A binder at this site had to cover exposed aromatic and aliphatic side chains on neighbouring helices while accommodating the asparagines and glutamates among and around them. Burying nonpolar surface is generally favorable, but polar groups that lose their water need new partners. The target was an ABC transporter ATPase from Bacteroidota, or possibly one domain of it.

Target sequence: MYTNFNDLDKSSRLWVYQADRPFTEEEKQFVLQNGKVFVENWTAHNKALNSSIDVKYNQFIVLSVDETKAPATGCSIDKSVHFIKALENELKINLLDKSKIAFLKNGEVVLEKLSSIKSKVESGEISESLMTFNNMVTTKDEFDKNWLIPASESWMARFFKLEA

The starting design was a helical minibinder of 88 residues: SMKEINLLQAVIPLAKRAIKANEAGASAKGVQAKIDLLFVLVMAERKSVPRKALKVARKLKASNDSKEQLRLAKKLKKLLQQQLKKVQ

Backbone model:
């Protein structure tokens, strides 16, 4: 059963899938249209899951389940992964690669290789205040509070430890 | 029901995309990608899909022959269209 993302209970589980390139508007609508059908029909033990799908910044698919009514199962989660993989193949896009770090620069998402982060912090190219996407959030509450945060408040904080 | 109508309105275009890609000589991988997405959505709500259409969808998913895939995709599309007409 589809529910608007903003109406989900704060304990709802979620998964963030980062694309390796921006979605076009047509691709965004394709994802949303087929995704809404998927979540409307998404079940565990023949019970409808209270769930949502959204596209953020034309770069992230956010899939979420409010388990306060009916919990997701391993089988139901596997079906969602099959859906994500089917989208990857149809759109010729990667949604599962975690080797790229996303930043918000001038209203646009910019991807950087994980391997280059340290050197870019040291050069000043990545500042403490540069906003980044913490895709490791697992609940709606964490997403609302800790998804889009300054680099200094993320896992990258260790690279900004400078003695006065 | 509105849930059934929404499903059928989503999967019919996916069947058409698979047919068109096959007719245009798209790669086996490209045709399979369209079949896989169609199958994921058809199987998401099996109760809203006619039993005969489910059987055809399973055969289509299992097929690796381009000619058979085209025939089965056309048959599936027809069954889904007939069901949509019935429930609208």
């Amino acid at each position: 059963m589809y529910t608007n993302f903003n109406d989900l209970d704060k304990s709802s589980r979620l998964w963030v899938y980062q694309a390796d390139r921006p979605f076009t508007e047509e691709e965004k609508q394709f994802v949303l249209q087929n995704g809404k059908v998927f979540v409307e029909n998404w079940t565990a033990h023949n019970k409808a899951l209270n769930s949502s799908i959204d596209v953020k910044y034309n770069q992230f698919i956010v899939l979420s389940v409010d388990e306060t009514k009916a919990p997701a199962t391993g089988c139901s989660i596997d079906k969602s992964v099959h859906f994500i993989k089917a989208l990857e193949n149809e759109l010729k896009i990667n949604l599962l690669d975690k080797s790229k770090i996303a930043f918000l620069k001038n209203g646009e998402v910019v991807l950087e290789k994980l391997s280059s982060i340290k050197s870019k912090v040291e050069s000043g190219e990545i500042s403490e205040s540069l906003m980044t996407f913490n895709n490791m959030v697992t609940t709606k509450d964490e997403f609302d509070k800790n998804w889009l945060i300054p680099a200094s408040e993320s896992w990258m904080a260790r690279f900004f430890k400078l003695e006065a | 029901s509105m849930k059934e109508i929404n499903l059928l309105q989503a999967v019919i275009p996916l069947a058409k995309r698979a047919i068109k890609a096959n007719e245009a000589g798209a790669s086996a991988k490209g045709v399979q990608a369209k079949i896989d997405l169609l199958f994921v959505l058809v199987m998401a709500e099996r109760k809203s899909v006619p039993r005969k259409a489910l059987k055809v969808a399973r055969k289509l998913k299992a097929s690796n022959d381009s000619k058979e895939q085209l025939r089965l995709a056309k048959k599936l599309k027809k069954l889904l269209q007939q069901q949509l007409k019935k429930v609208q």

All structures and binding outcomes described here were computed predictions, and none was measured experimentally.

## Candidate 1: K34R

K34, on the binder's second helix, lay against target E90 and formed a salt bridge with it. Replacing it with arginine was disfavored by the calculation, and the starting design was retained. The variant could not be placed on the target with confidence. Since the charge was preserved, the larger, flatter end of arginine may have fitted less well.

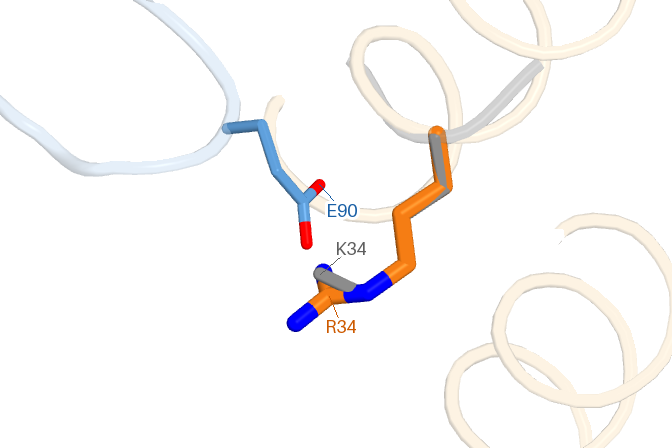
K34R is shown near target E90, with the variant laid onto the earlier design's pose, the old side chain in gray, the new one in orange and the target residue in blue. The close-ups each come from a single predicted structure, whose polar contacts are dashed; the text follows the consensus of the predictions, so the two can differ.

## Candidate 2: L41M

Methionine replaced binder L41, a second-helix residue that touched target N34, F38 and F83. This candidate was predicted to bind better and became the best design so far. M41 kept those partners and also reached target V37. Its longer, unbranched side chain probably followed the surface more closely than leucine could.

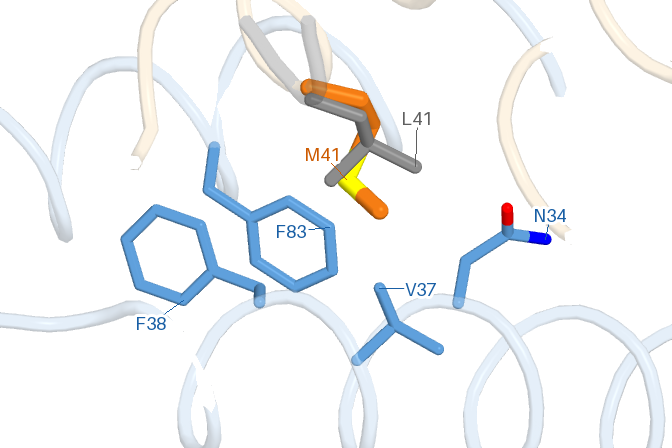
L41M is shown with target N34, V37, F38 and F83.

## Candidate 3: A10M

On the binder's first helix, A10 rested against target V37. With methionine in its place, predicted binding was far worse, so alanine stayed. No reliable bound arrangement emerged. A likely explanation is that the helix passed too close to the target here to admit a long side chain.

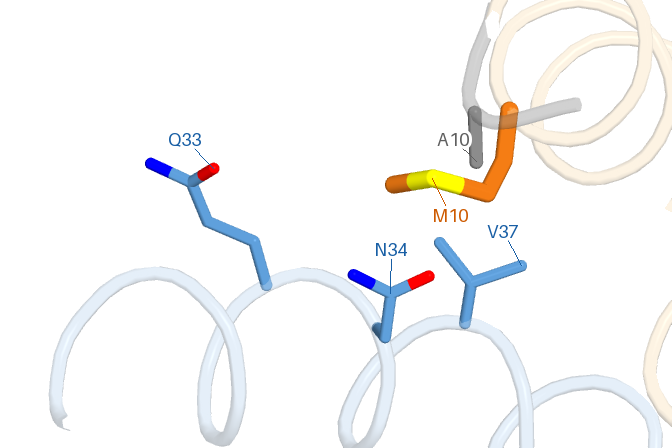
A10M appears beside target Q33, N34 and V37.

## Candidate 4: K34N

This change put a short, neutral amide in place of the binder lysine paired with target E90. The calculation strongly disfavored it, and it was dropped. The binder's position became uncertain, plausibly because asparagine had neither the charge nor the reach to maintain the salt bridge.

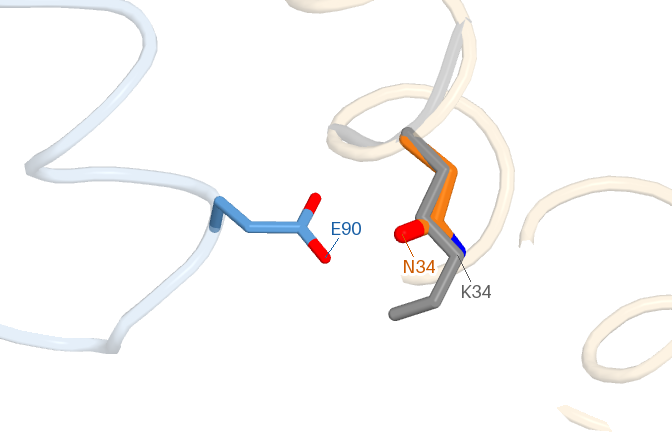
K34N is drawn with target E90.

## Candidate 5: L14Q

Binder L14, which met the ring of target F30 from the first helix, was changed to glutamine. The candidate was predicted to bind far worse than the best design so far and was set aside. It gave no dependable model of the complex. Glutamine is roughly as large as leucine, which suggested that the trouble lay in bringing a polar group against a nonpolar surface.

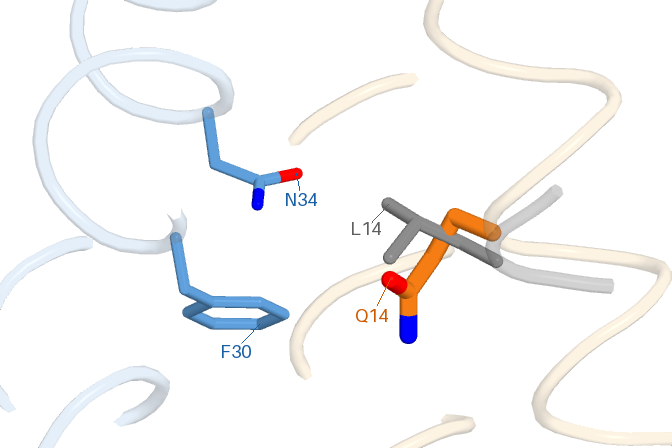
L14Q is shown alongside target F30 and N34.

## Candidate 6: L37F

L37 on the binder's second helix contacted target F30, F83 and A86. Phenylalanine at this position was strongly favored by the calculation, making L37F/L41M the best design so far. F37 retained the leucine's partners and added target N34 and L87. Elsewhere, binder V40 gained contact with target A86, while binder K34 stopped lying against target E90 but kept the salt bridge. The ring probably filled the hydrophobic hollow between the target helices more completely, with the target's phenylalanines as suitable aromatic neighbours.

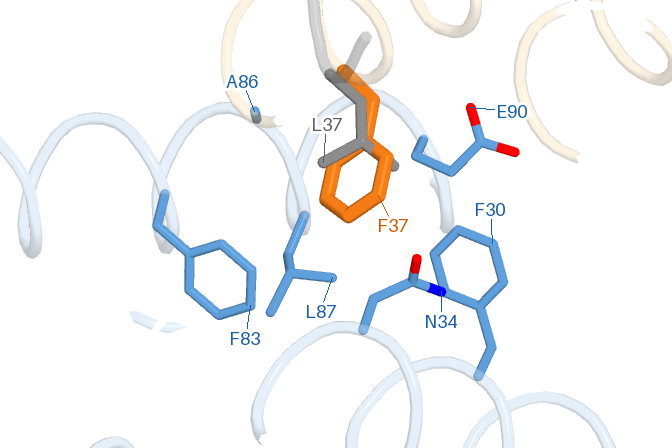
L37F is shown among target F30, N34, F83, A86, L87 and E90.

## Candidate 7: A10F

Phenylalanine was tried in place of binder A10, whose methyl group touched target V37. Predicted binding fell sharply, and the change was not kept. No trustworthy placement was found. Together with A10M, this pointed to a shortage of space that extra hydrophobic surface could not make up for.

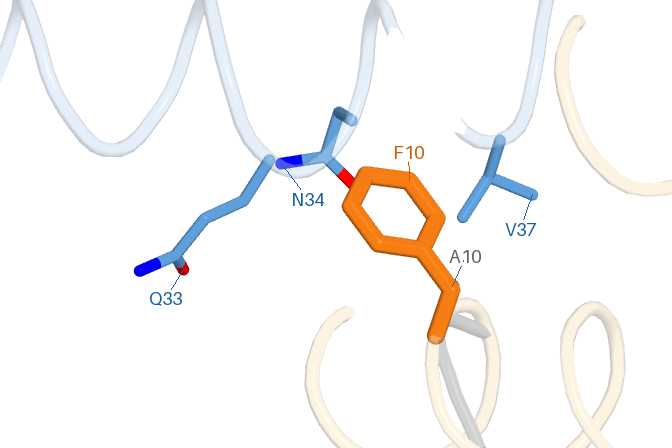
A10F is overlaid on the earlier design's pose near target Q33, N34 and V37.

## Candidate 8: K34M

Binder K34, still salt-bridged to target E90, was exchanged for methionine, which has a similar shape but no charge. The variant was predicted to bind far worse, so lysine remained. Its contacts could not be assigned reliably. Both neutral replacements had brought large losses and arginine a more moderate one, suggesting that positive charge mattered most and that lysine's geometry also helped.

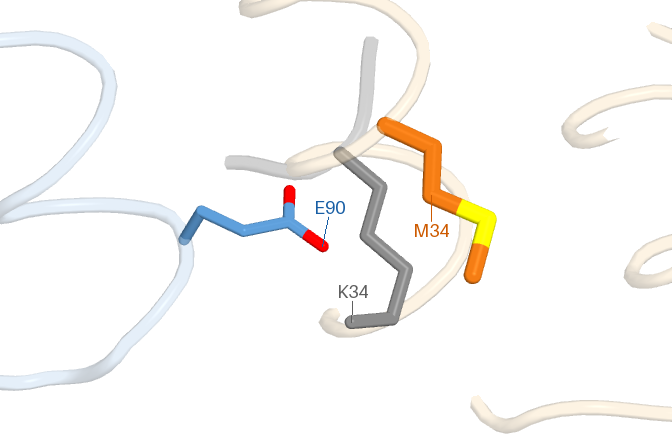
K34M appears next to target E90.

## Candidate 9: F37I

Isoleucine replaced binder F37, which sat among target F30, N34, F83, A86 and L87. The calculation heavily disfavored this candidate, leaving the best design so far unchanged. The modelled complex was uncertain. Isoleucine is hydrophobic, but it is smaller and branches next to the backbone, so it probably could not fill the space the ring had occupied.

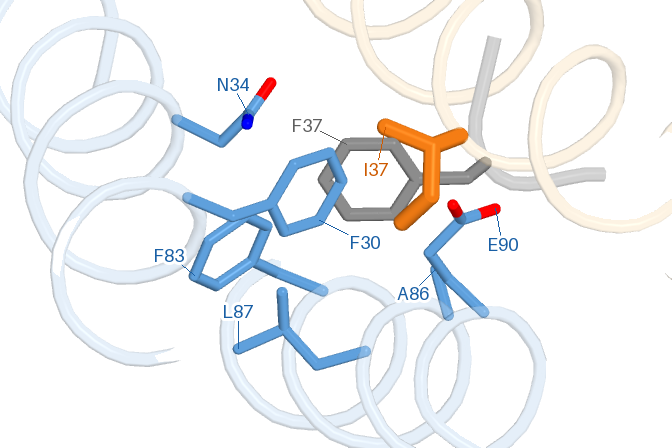
F37I is drawn with target F30, N34, F83, A86, L87 and E90.

## Candidate 10: L7N

In the best design so far, L7 on the binder's first helix leaned on target V37. Changing it to asparagine improved predicted binding, and L7N/L37F/L41M was carried forward. N7 traded the nonpolar contact for a hydrogen bond to target N41. Binder K3 also gained a hydrogen bond to the backbone of target E40, and binder A44 met target F38. Meanwhile, binder E45 drew away from target N41, and binder R46 came near the similarly charged target K79. Pairing amide with amide likely suited this polar edge, although the accompanying shifts may have contributed.

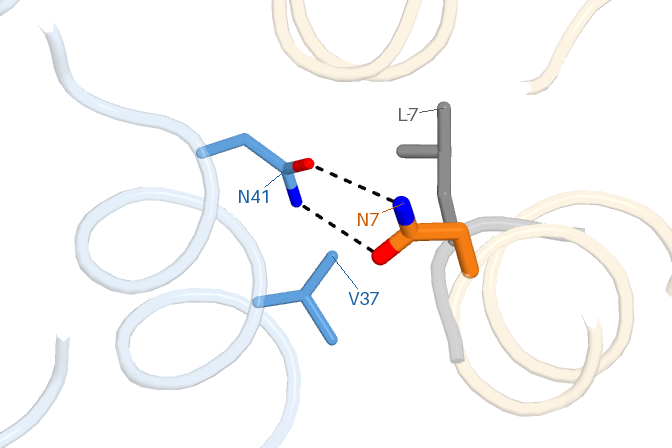
L7N is shown with target V37 and N41.

## Candidate 11: M41F

Binder M41 lay across target N34, V37, F38 and F83, and this candidate substituted phenylalanine. It was predicted to bind much worse, so methionine was retained. The calculation produced no convincing complex. Since methionine had also outperformed leucine, the space seemed to suit a slender, flexible chain better than a branched one or a rigid ring.

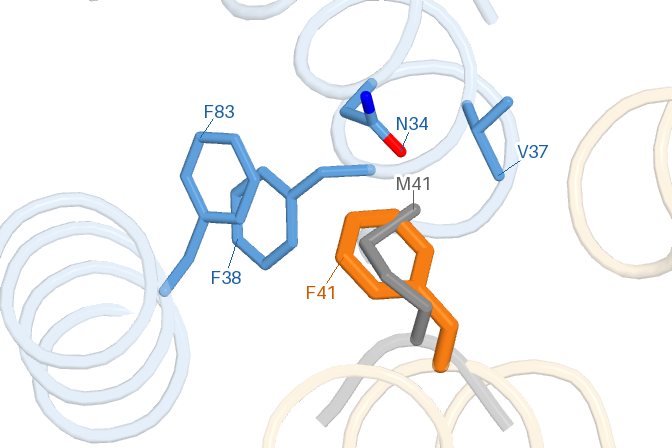
M41F appears among target N34, V37, F38 and F83.

## Candidate 12: F37S

Serine took the place of the binder ring that contacted target F30, N34, F83, A86 and L87. The change was strongly disfavored by the calculation and was discarded. No well-defined binding position resulted. A small hydroxyl-bearing side chain would presumably have left the hollow mostly empty and offered little to its nonpolar walls.

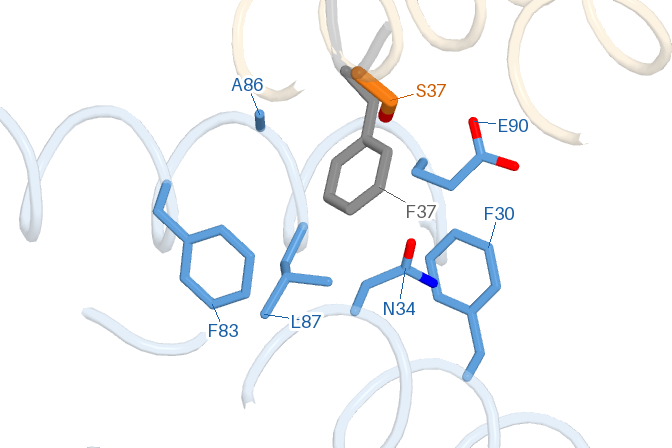
F37S is laid onto the earlier design's pose among target F30, N34, F83, A86, L87 and E90.

## Candidate 13: R17M

Binder R17, on the first helix, had touched target F30 and paired with target E90 in the starting design, but by now only grazed them. With methionine there, the design was predicted to bind worse, and arginine stayed. M17 did settle against target F30, so the contacts did not explain the loss.

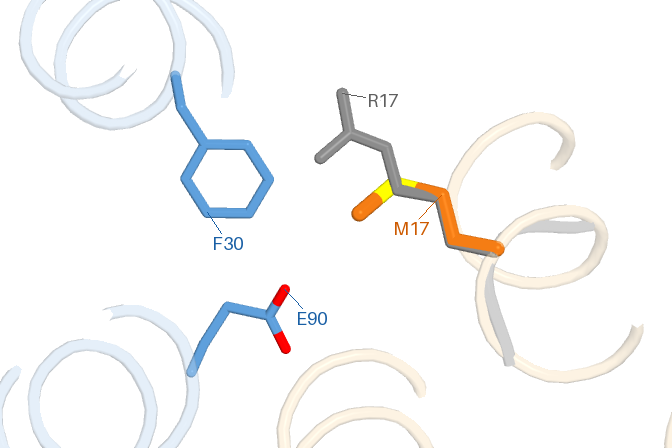
R17M is shown near target F30 and E90.

## Candidate 14: E45V

E45 on the binder's second helix made only glancing contact with target V37 and N41. The calculation favored valine here, and L7N/L37F/L41M/E45V became the best design so far. V45 brushed the same residues just as lightly, so no new contact accounted for the gain. Removing an unpaired charge from the rim may have lowered the cost of displacing water.

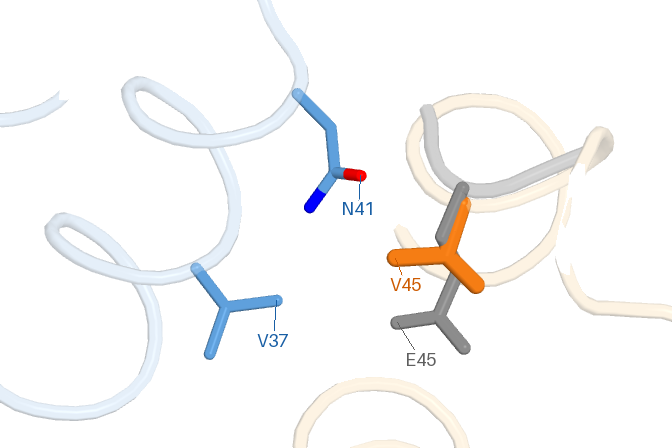
E45V is drawn beside target V37 and N41.

## Candidate 15: R17Y

Tyrosine replaced binder R17, which now rested on target F30 again. Predicted binding was about the same, and the change was not adopted. Y17 had no persistent contact with the target, suggesting that the contact between this position and F30 contributed little.

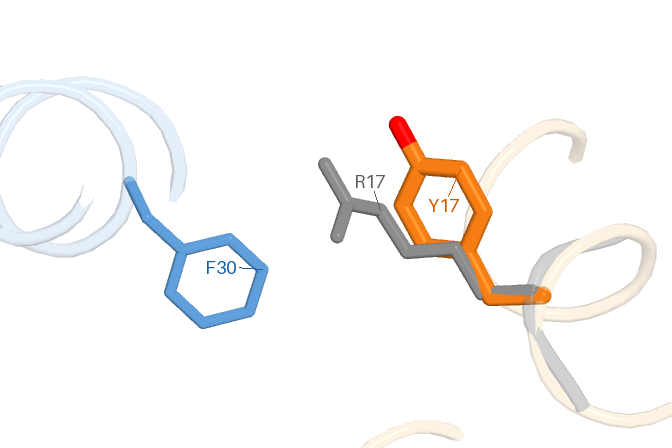
R17Y appears with target F30.

## Candidate 16: F37R

Binder F37, surrounded by target F30, N34, F83, A86 and L87, was changed to arginine. The result was far worse predicted binding, and phenylalanine was kept. The variant had no credible bound position. Arginine supplied bulk, but burying its charge among nonpolar residues was probably too costly, even with target E90 nearby.

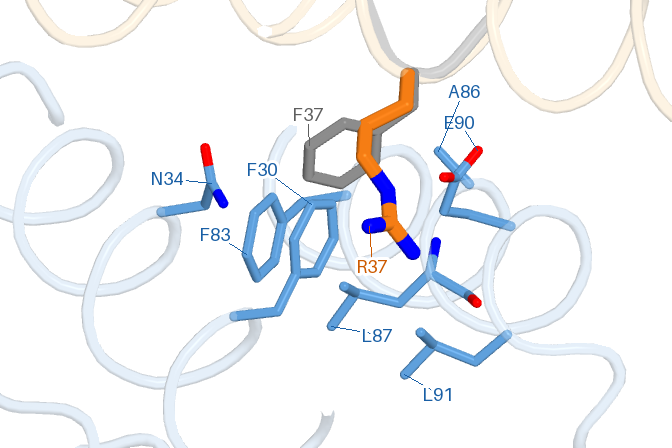
F37R is superimposed on the earlier design's pose with target F30, N34, F83, A86, L87, E90 and L91.

## Candidate 17: L79K

L79, on the binder's fourth helix, had no consistent contact with the target. Lysine there was neither favored nor disfavored to any clear degree by the calculation, and leucine was left in place. The new side chain also stayed clear of the target, which probably explained the lack of effect.

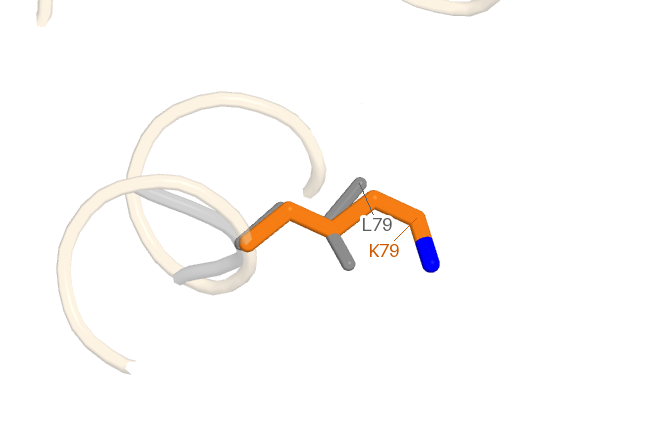
Binder L79K is shown with no target residue close enough to be drawn.

## Candidate 18: L14I

Binder L14, in contact with target F30, was swapped for its isomer isoleucine. The candidate was predicted to bind about as well as the best design so far and did not replace it. I14 only skimmed target N34, and both it and binder R17 lacked the earlier contact with target F30. Set beside L14Q, this suggested that nonpolar character at position 14 mattered more than that particular contact.

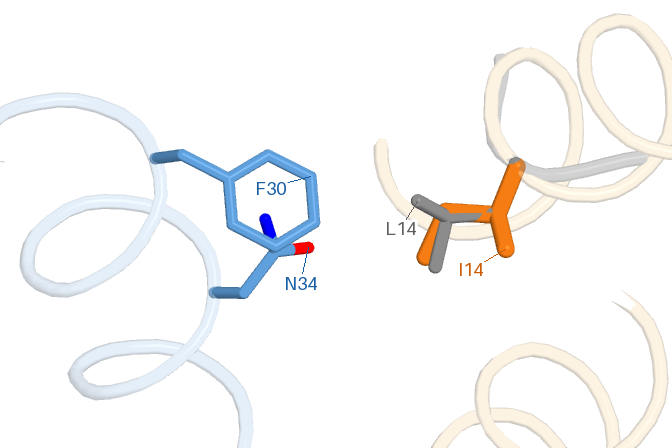
L14I is shown near target F30 and N34.

## The resulting design

The best design overall carried L7N/L37F/L41M/E45V. It was predicted to bind far better than the starting design, and its interface was modelled with confidence.

Final sequence: SMKEINNLQAVIPLAKRAIKANEAGASAKGVQAKIDFLFVMVMAVRKSVPRKALKVARKLKASNDSKEQLRLAKKLKKLLQQQLKKVQ

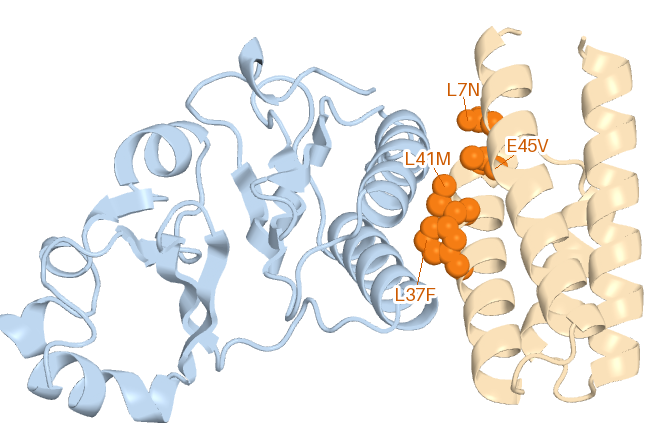
The whole final complex is shown with the target in pale blue, the binder in pale orange and the side chains that differ from the start as orange spheres.

## What the target asked of a binder

The predictions favored a closely fitted hydrophobic centre on the binder's second helix. Position 37 did best with phenylalanine, reaching target F30, N34, F83, A86 and L87, and position 41 with a flexible methionine across target N34, V37, F38 and F83. Binder A33, V40 and A44 added surrounding contacts but were not varied. On the first helix, the calculation preferred a small residue at position 10, opposite target V37, and a nonpolar one at position 14, where leucine and isoleucine were comparable.

Around that centre, the predictions favored lysine at binder position 34 to pair with target E90, asparagine at position 7 to hydrogen-bond with target N41, and valine over glutamate at position 45. Binder position 17 gave no simple rule, since tyrosine matched arginine while methionine did worse.

By the same predictions, the binder changes to avoid were bulk at position 10, a polar side chain at 14, loss of the lysine at 34, a smaller or charged residue at 37, and an aromatic ring at 41. Phenylalanine was strongly favored at 37 and strongly disfavored at 10 and 41, so added hydrophobic bulk appeared to help only where the target had room for it.